The binder covers a mostly helical surface of a stress-response A/B barrel domain-containing protein from leotiomyceta, and extends across a loop onto a neighbouring strand. This surface mixes aromatic and aliphatic side chains with acidic residues and lysines.

Target sequence: MTTTGVMHLVLFKLKDSLTEEQVKEFCDDMLALKSLCVHHETREPYIINSSGGRDNSPEGAQGGFTHGFVVEFSNEEQRDYYVFKDPAHQAFVKKNSPRFDDVRVLDYTKSVY

The starting binder is an antibody Fv: VH: QVQLQESGPGLVKPSETLSLTCTVSGFSPPGTVDHWVRQAPGKGLEWLGVITSKGEAIYNTPFTSRLTISVDTSKNQFSLKLSSVTAADTAVYYCARSYQRAMEHWGQGTLVTVSS VL: EIVLTQSPDFQSVTPKEKVTITCRASQSLVLLLHWYQQKPDQSPKLLIKHASELMSGIPSRFSGSGSGTDFTLTINSLEAEDAATYYCQQSLLFPLTFGQGTKLEIK

Predicted structure:
């Protein structure tokens, strides 16, 4: 059985000034997208998996990014809907962007090098 | 080196449809998206919309009922159709390609005049 | 939609002076703010992306700074060829929006 999909890697640099509650709220909001993001035609969730956490890398190569998340989609069309059209994603961005100093995104299709 | 070139009629009559094509040459990395931007004489830049290589389009709010952007990947082209034009649609129309959210490449622009 | 307000609208400047143009956003953009230069009868040209990343081939006298809602484009020693209109543009949320422009002229 072949698992093919698009991986969406997101690194957030959260502001130092956030309280622990604000950080938790951001993380909860980000993880909630798995259930809140639904396709407008099917009315069903389309995010295959989502996980993330606070950086703990001892290498020191994280460039000041504090949190990382990985979101999995079944294909590019679902990822494009998430990025360009999904209203829950857009609401997340609008609400949480004041909490970020930086964001980095890297997407890849599994096994495409 | 990416190059974009707008083409289409420079004069369009009121109530008709403005139709433009942007031809793209050169290599772009994956993740680029294509835009239409216009500029009325003496005015600022106005973003009209964007399209992906898969044909997903997003339009600026005032244009959602009149604007269609489409892509033909076999010809390396994307196009704009703006229906029911008036003199207010007279502008230089630019196509642009963005990478990492910034419009790095622009066409030279084409003036479209809406006049009887 | 996100409104970008530039200051000043117009400035007459002397060569070799330091010029500062500001762009204020109606909500945080994080770093997703870009600067374009447009000379008369030419297409816009991207100068700076992501608030401070100078594009290849752009003179080092240009720099960008800021984050969130307040951004600045700086020209450290103005040259005559820098007479142009400058635009900021945000790419955080659709619809994408431009500032109203800042026109620089040489005294």

Numbering runs sequentially along each chain and follows no antibody scheme. At the start, heavy-chain T52, E56 and I58 in CDR-H2 gather around target F84 and K85. Light-chain CDR-L3 lies against target F84, V93 and K94, while CDR-L1 covers the stretch from target S97 to D102. All structures and effects on binding here are computed, reflecting a prediction model's assessment of the interface and no measurement.

## Light-chain S28N

Changing S to N at light-chain position 28 is predicted to be damaging. The serine, in CDR-L1, hydrogen-bonds through its backbone to target S97 and rests against target P98. Asparagine keeps both interactions and also packs against S97, so the contacts do not explain the loss.

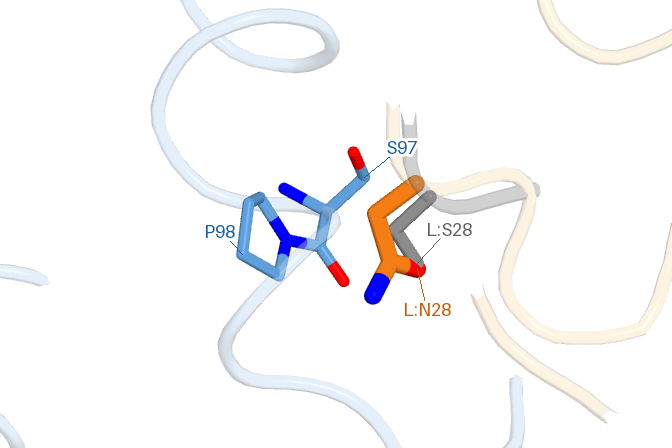
Light-chain S to N at position 28 is shown with the old side chain in gray, the new one in orange, and target S97 and P98 in blue. The close-ups each come from a single predicted structure, whose polar contacts are dashed; only those that persist from model to model count as bonds in the text.

## Light-chain S28I

S to I at light-chain position 28 is predicted to be severely damaging. The mutant cannot be placed reliably on the target, so its contacts are unknown. A branched hydrocarbon may fit poorly where serine meets target S97 and P98.

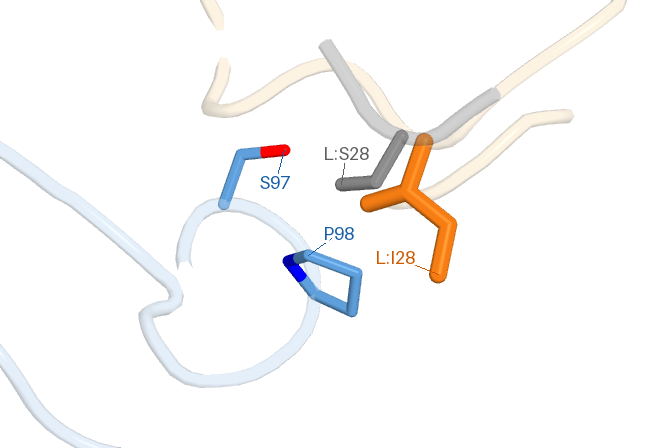
Light-chain S to I at position 28 appears beside target S97 and P98.

## Light-chain S28G

The change from S to G at light-chain position 28 is also predicted to be severely damaging. Again, no dependable complex emerges. Glycine removes the side chain and frees the backbone, which could loosen the loop that bonds to target S97.

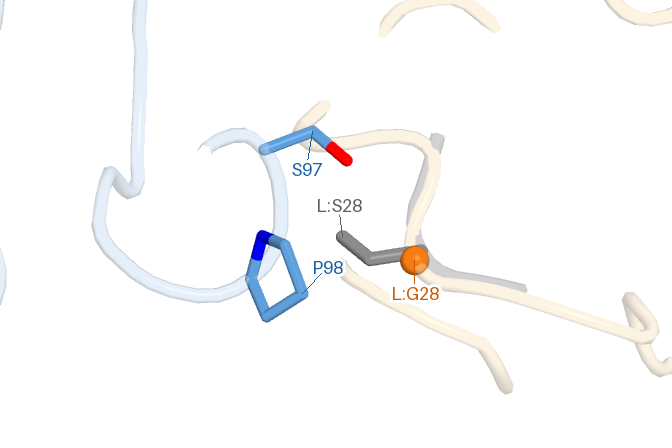
Light-chain S to G at position 28 appears beside target S97 and P98.

## Light-chain F94D

For F to D at light-chain position 94, the predicted effect is strongly damaging. The original CDR-L3 ring lies against target F84, but the mutant's placement is too uncertain to interpret. A charged carboxylate, which prefers water, is plausibly a poor neighbour for that nonpolar ring.

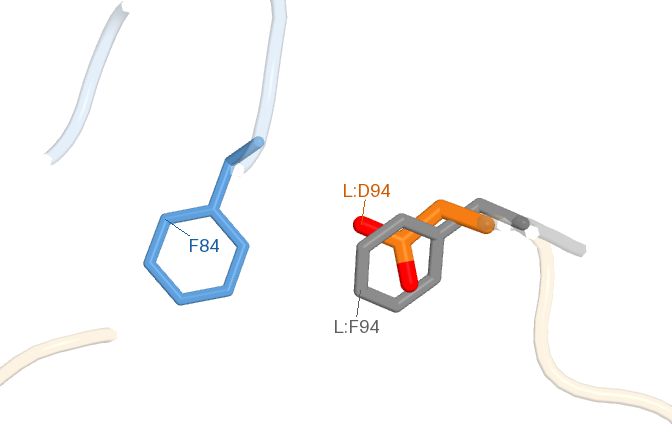
Light-chain F to D at position 94 is drawn with target F84.

## Heavy-chain I58V

Changing I to V at heavy-chain position 58 is predicted to be highly advantageous, and this mutant becomes the running best. Both side chains pack against target F84 and K85. Valine keeps the branched shape with one carbon fewer and may settle more comfortably, although the unchanged contacts do not account for so large a gain.

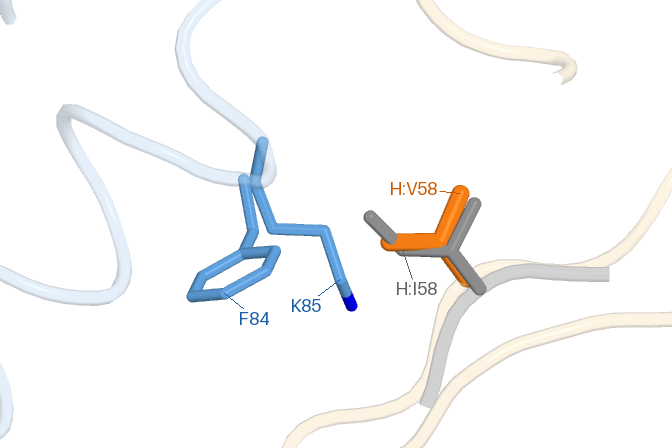
Heavy-chain I to V at position 58 is drawn with target F84 and K85.

## Light-chain L31K

L to K at light-chain position 31 is predicted to be tolerated, with no clear gain, and is not carried forward. Lysine preserves this CDR-L1 residue's packing against target D102 and adds a salt bridge to it. The cost of drawing charges away from water may offset their attraction.

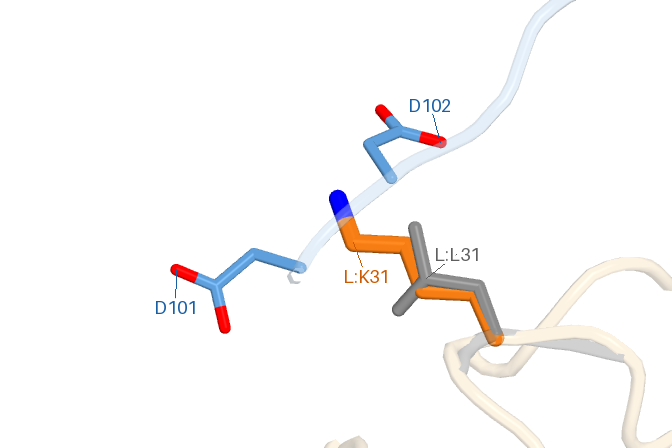
Light-chain L to K at position 31 appears with target D101 and D102.

## Light-chain F94L

The mutant with F to L at light-chain position 94 is predicted to be neutral, leaving the running best unchanged. Leucine takes over the contact with target F84. Compared with aspartate, this suggests that nonpolar character matters more here than an aromatic ring.

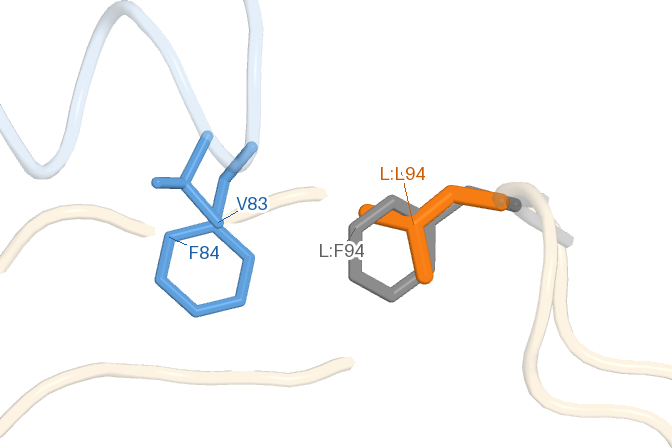
Light-chain F to L at position 94 appears with target V83 and F84.

## Heavy-chain V33I

At heavy-chain position 33, V to I is predicted to be damaging. Either residue reaches target F84 from CDR-H1, but in the mutant light-chain L92 loses contact with target S97. The extra carbon may shift how the whole Fv sits.

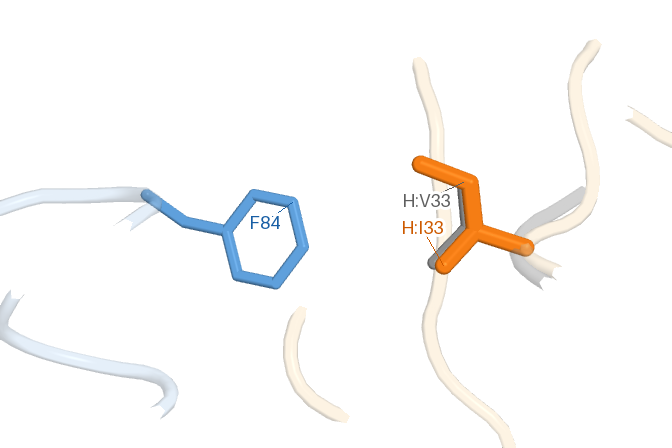
Heavy-chain V to I at position 33 is shown beside target F84.

## Heavy-chain V58Y and light-chain S28I

Together, V to Y at heavy-chain position 58 and S to I at light-chain position 28 are predicted to be severely damaging. The modelled complex is too uncertain to supply contacts. The isoleucine was already harmful alone, so this mutant says little about tyrosine near target F84 and K85.

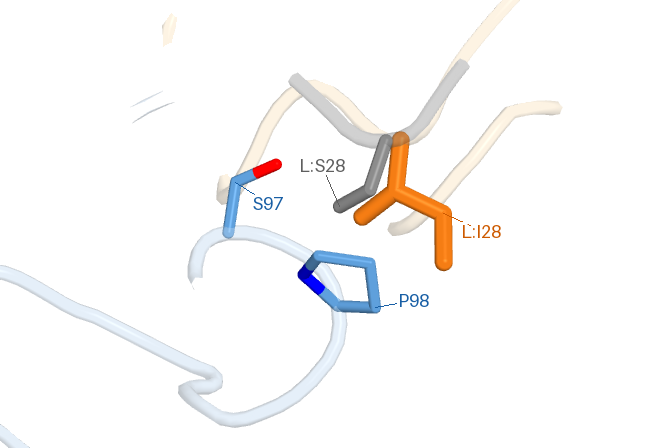
Light-chain S to I at position 28 is drawn with target S97 and P98.

## Light-chain L32F and F94P

Combining L to F at light-chain position 32 with F to P at light-chain position 94 is predicted to be advantageous, and both changes enter the running best. Where leucine had no consistent partner, light-chain F32 reaches the nonpolar target V103. Proline gives up the old ring's packing and only grazes target F84 and Q90.

Elsewhere, heavy-chain T52 gains packing and a hydrogen bond with target D80, heavy-chain K54 meets target E76, and light-chain L92 leaves target S97. This suggests a wider adjustment of the interface, for which neither change can take sole credit.

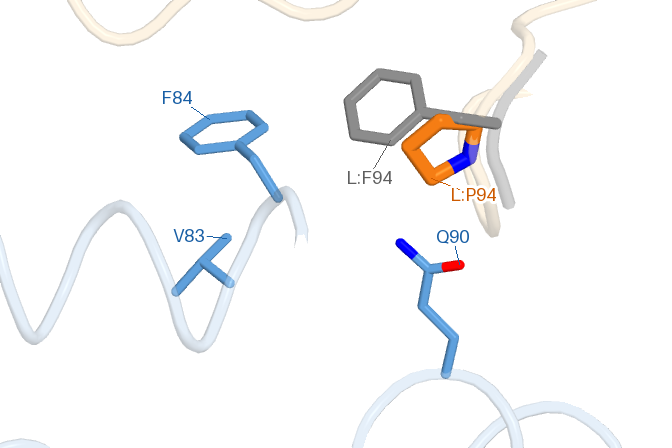
Light-chain F to P at position 94 appears with target V83, F84 and Q90.

## Heavy-chain E56Y and A57Y

E to Y at heavy-chain position 56, paired with A to Y at heavy-chain position 57, is predicted to be tolerated without benefit, so neither is kept. Heavy-chain Y56 loses glutamate's salt bridge to target K85 but spreads over target E77, D80, Y81, F84 and K85. Heavy-chain Y57 retains alanine's backbone hydrogen bond to K85. Meanwhile, heavy-chain T52 and K54 lose their respective contacts with target D80 and E76, perhaps cancelling the broader packing.

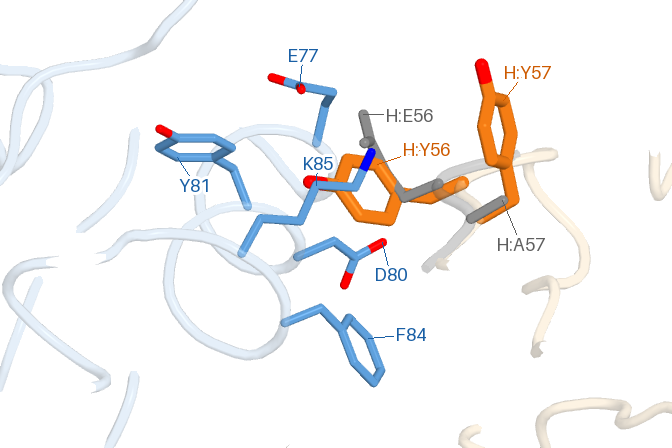
Heavy-chain E to Y at position 56 and A to Y at position 57 appear with target E77, D80, Y81, F84 and K85.

## Light-chain S28L

Changing S to L at light-chain position 28 is predicted to be strongly damaging. Leucine still touches target P98, but the backbone hydrogen bond to target S97 disappears, and light-chain L31 parts from target D102. The bulkier side chain may displace CDR-L1.

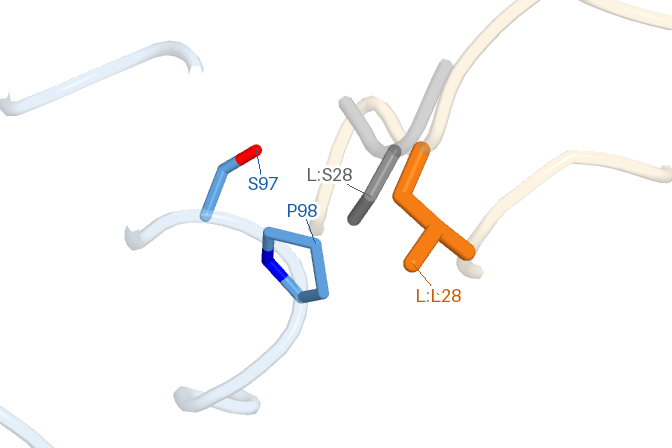
Light-chain S to L at position 28 is shown with target S97 and P98.

## Light-chain L31F

At light-chain position 31, L to F is predicted to be damaging. The ring maintains contact with target D102, but light-chain V30 loses that same partner and light-chain F32 loses target V103. A rigid aromatic group seems to hold its place at its neighbours' expense.

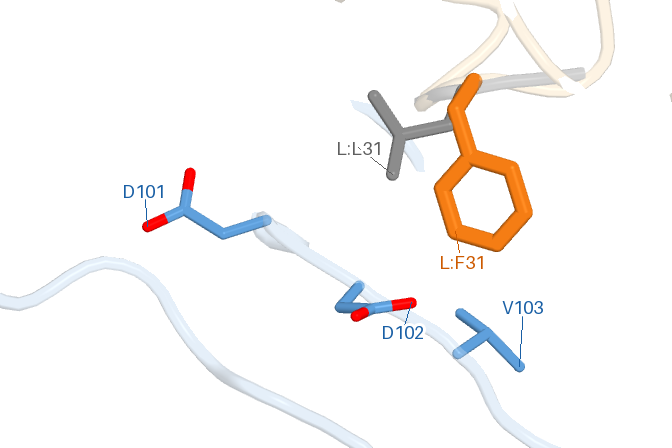
Light-chain L to F at position 31 appears with target D101, D102 and V103.

## Heavy-chain E56L

E to L at heavy-chain position 56 is predicted to be advantageous and joins the running best. Leucine forfeits the salt bridge to target K85, stays against target D80 and adds packing with target Y81. It probably helps by removing a negative charge beside D80 while offering the ring a compact nonpolar partner. Tyrosine also removed that charge, but in a double mutant that lost nearby contacts.

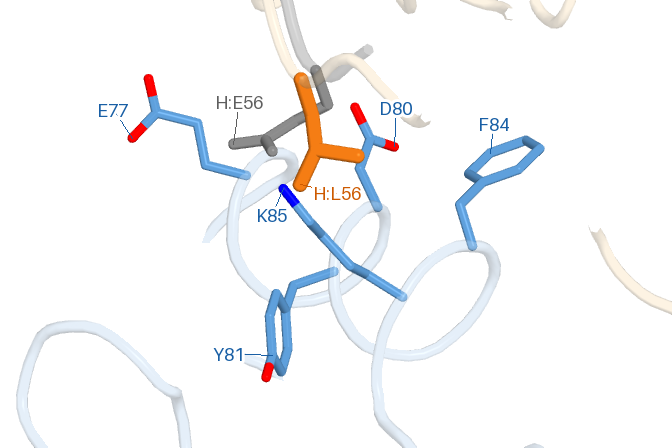
Heavy-chain E to L at position 56 is drawn with target D80, Y81 and K85.

## Light-chain Q27E and S28H

The pairing of Q to E at light-chain position 27 and S to H at light-chain position 28 is predicted to be tolerated, and the running best stands. Glutamate keeps glutamine's packing against target K94 and adds a salt bridge. Histidine preserves serine's interactions with target S97 and P98 and adds a hydrogen bond to the S97 backbone. These additions bring no clear net gain, and either change could mask the other's effect.

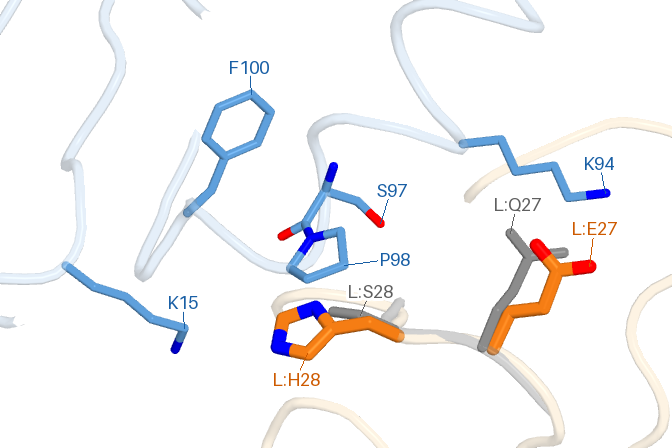
Light-chain Q to E at position 27 and S to H at position 28 appear with target K94, S97 and P98.

## Heavy-chain T52L and light-chain L31K

With T to L at heavy-chain position 52 and L to K at light-chain position 31, the predicted effect is neutral, and neither is retained. Leucine packs against target D80 and F84 as threonine does, but loses the hydrogen bond to D80. Lysine again forms a salt bridge with target D102, now close to the positive charge of target R104.

Heavy-chain S53 gains hydrogen bonds with target E76, E77 and D80, while heavy-chain V33 separates from target F84 and heavy-chain K54 from target E76. Gains and losses appear to balance.

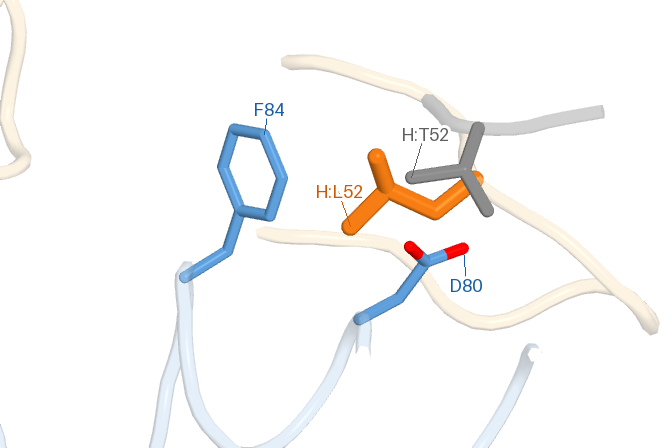
Heavy-chain T to L at position 52 is shown with target D80 and F84.

## Light-chain S28R

S to R at light-chain position 28 is predicted to be damaging. Arginine stays against target P98, loses the packing and hydrogen bond with target S97, and approaches target K15, which probably repels it. The salt bridge from heavy-chain K54 to target E76 also goes, as does the contact between light-chain L31 and target D102.

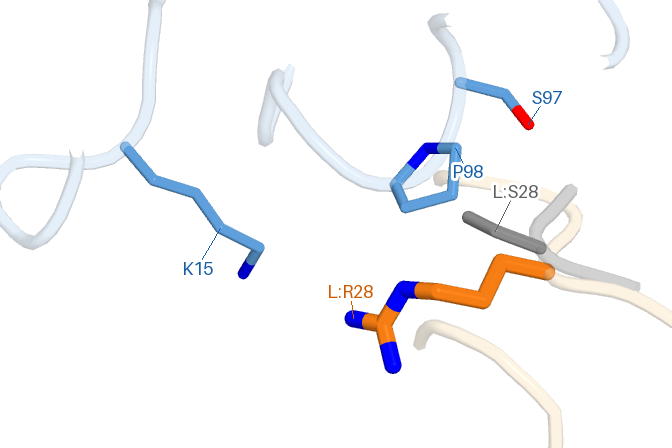
Light-chain S to R at position 28 appears with target K15, S97 and P98.

## Light-chain L31Y

The change from L to Y at light-chain position 31 is predicted to be damaging. Tyrosine keeps the contact with target D102 and hydrogen-bonds to the backbone of target V103. However, light-chain F32 comes away from V103, and heavy-chain K54 loses its salt bridge to target E76. As with phenylalanine, a ring here may crowd the adjacent one.

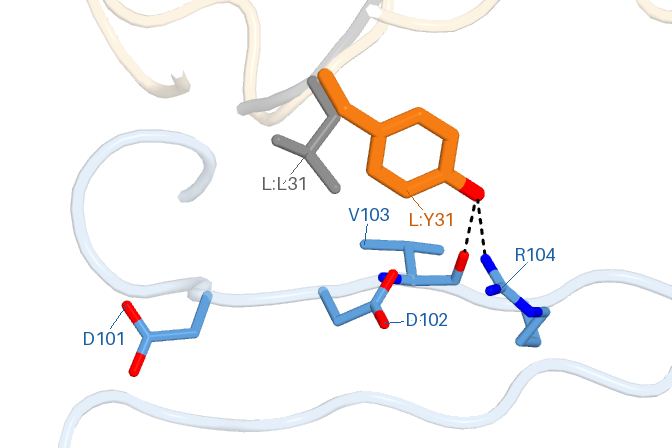
Light-chain L to Y at position 31 appears with target D102, V103 and R104.

## What the predictions favor

The best design overall carries heavy-chain I to V at position 58 and E to L at position 56, with light-chain L to F at position 32 and F to P at position 94. Its interface is confidently modelled, and its predicted binding is far better than the start's.

Final sequences: VH: QVQLQESGPGLVKPSETLSLTCTVSGFSPPGTVDHWVRQAPGKGLEWLGVITSKGLAVYNTPFTSRLTISVDTSKNQFSLKLSSVTAADTAVYYCARSYQRAMEHWGQGTLVTVSS VL: EIVLTQSPDFQSVTPKEKVTITCRASQSLVLFLHWYQQKPDQSPKLLIKHASELMSGIPSRFSGSGSGTDFTLTINSLEAEDAATYYCQQSLLPPLTFGQGTKLEIK

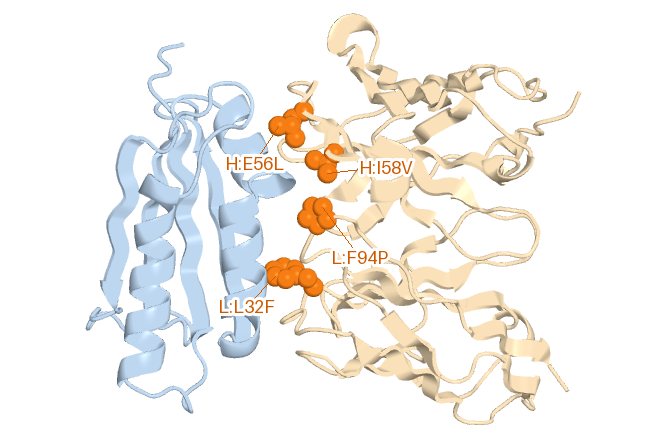
The whole final complex shows the target in pale blue, the binder in pale orange, and side chains that differ from the start as orange spheres.

On the heavy chain, the predictions favor compact side chains around target F84, supplied by V33, T52 and V58. Valine is preferred to isoleucine at both 33 and 58. Heavy-chain L56 offers a nonpolar surface to target D80 and Y81. Polar links surround this patch, from heavy-chain T52, K54 and the A57 backbone to target D80, E76 and K85, respectively.

On the light chain, L92 and L93 cover the helix around target V93, while V30, L31 and F32 follow target F100, D102 and V103. Light-chain F32 and P94 are favored as a pair. Light-chain position 28 is best left as a small, polar serine bonded through its backbone to target S97, with histidine tolerated in the one mutant that also carries light-chain E27.

The predictions argue against glycine, asparagine, arginine or bulky aliphatic residues at light-chain 28, aromatic rings at light-chain 31, and aspartate at light-chain 94. They favor side chains that fit while preserving their neighbours' contacts, and an added salt bridge or hydrogen bond does not by itself promise a gain.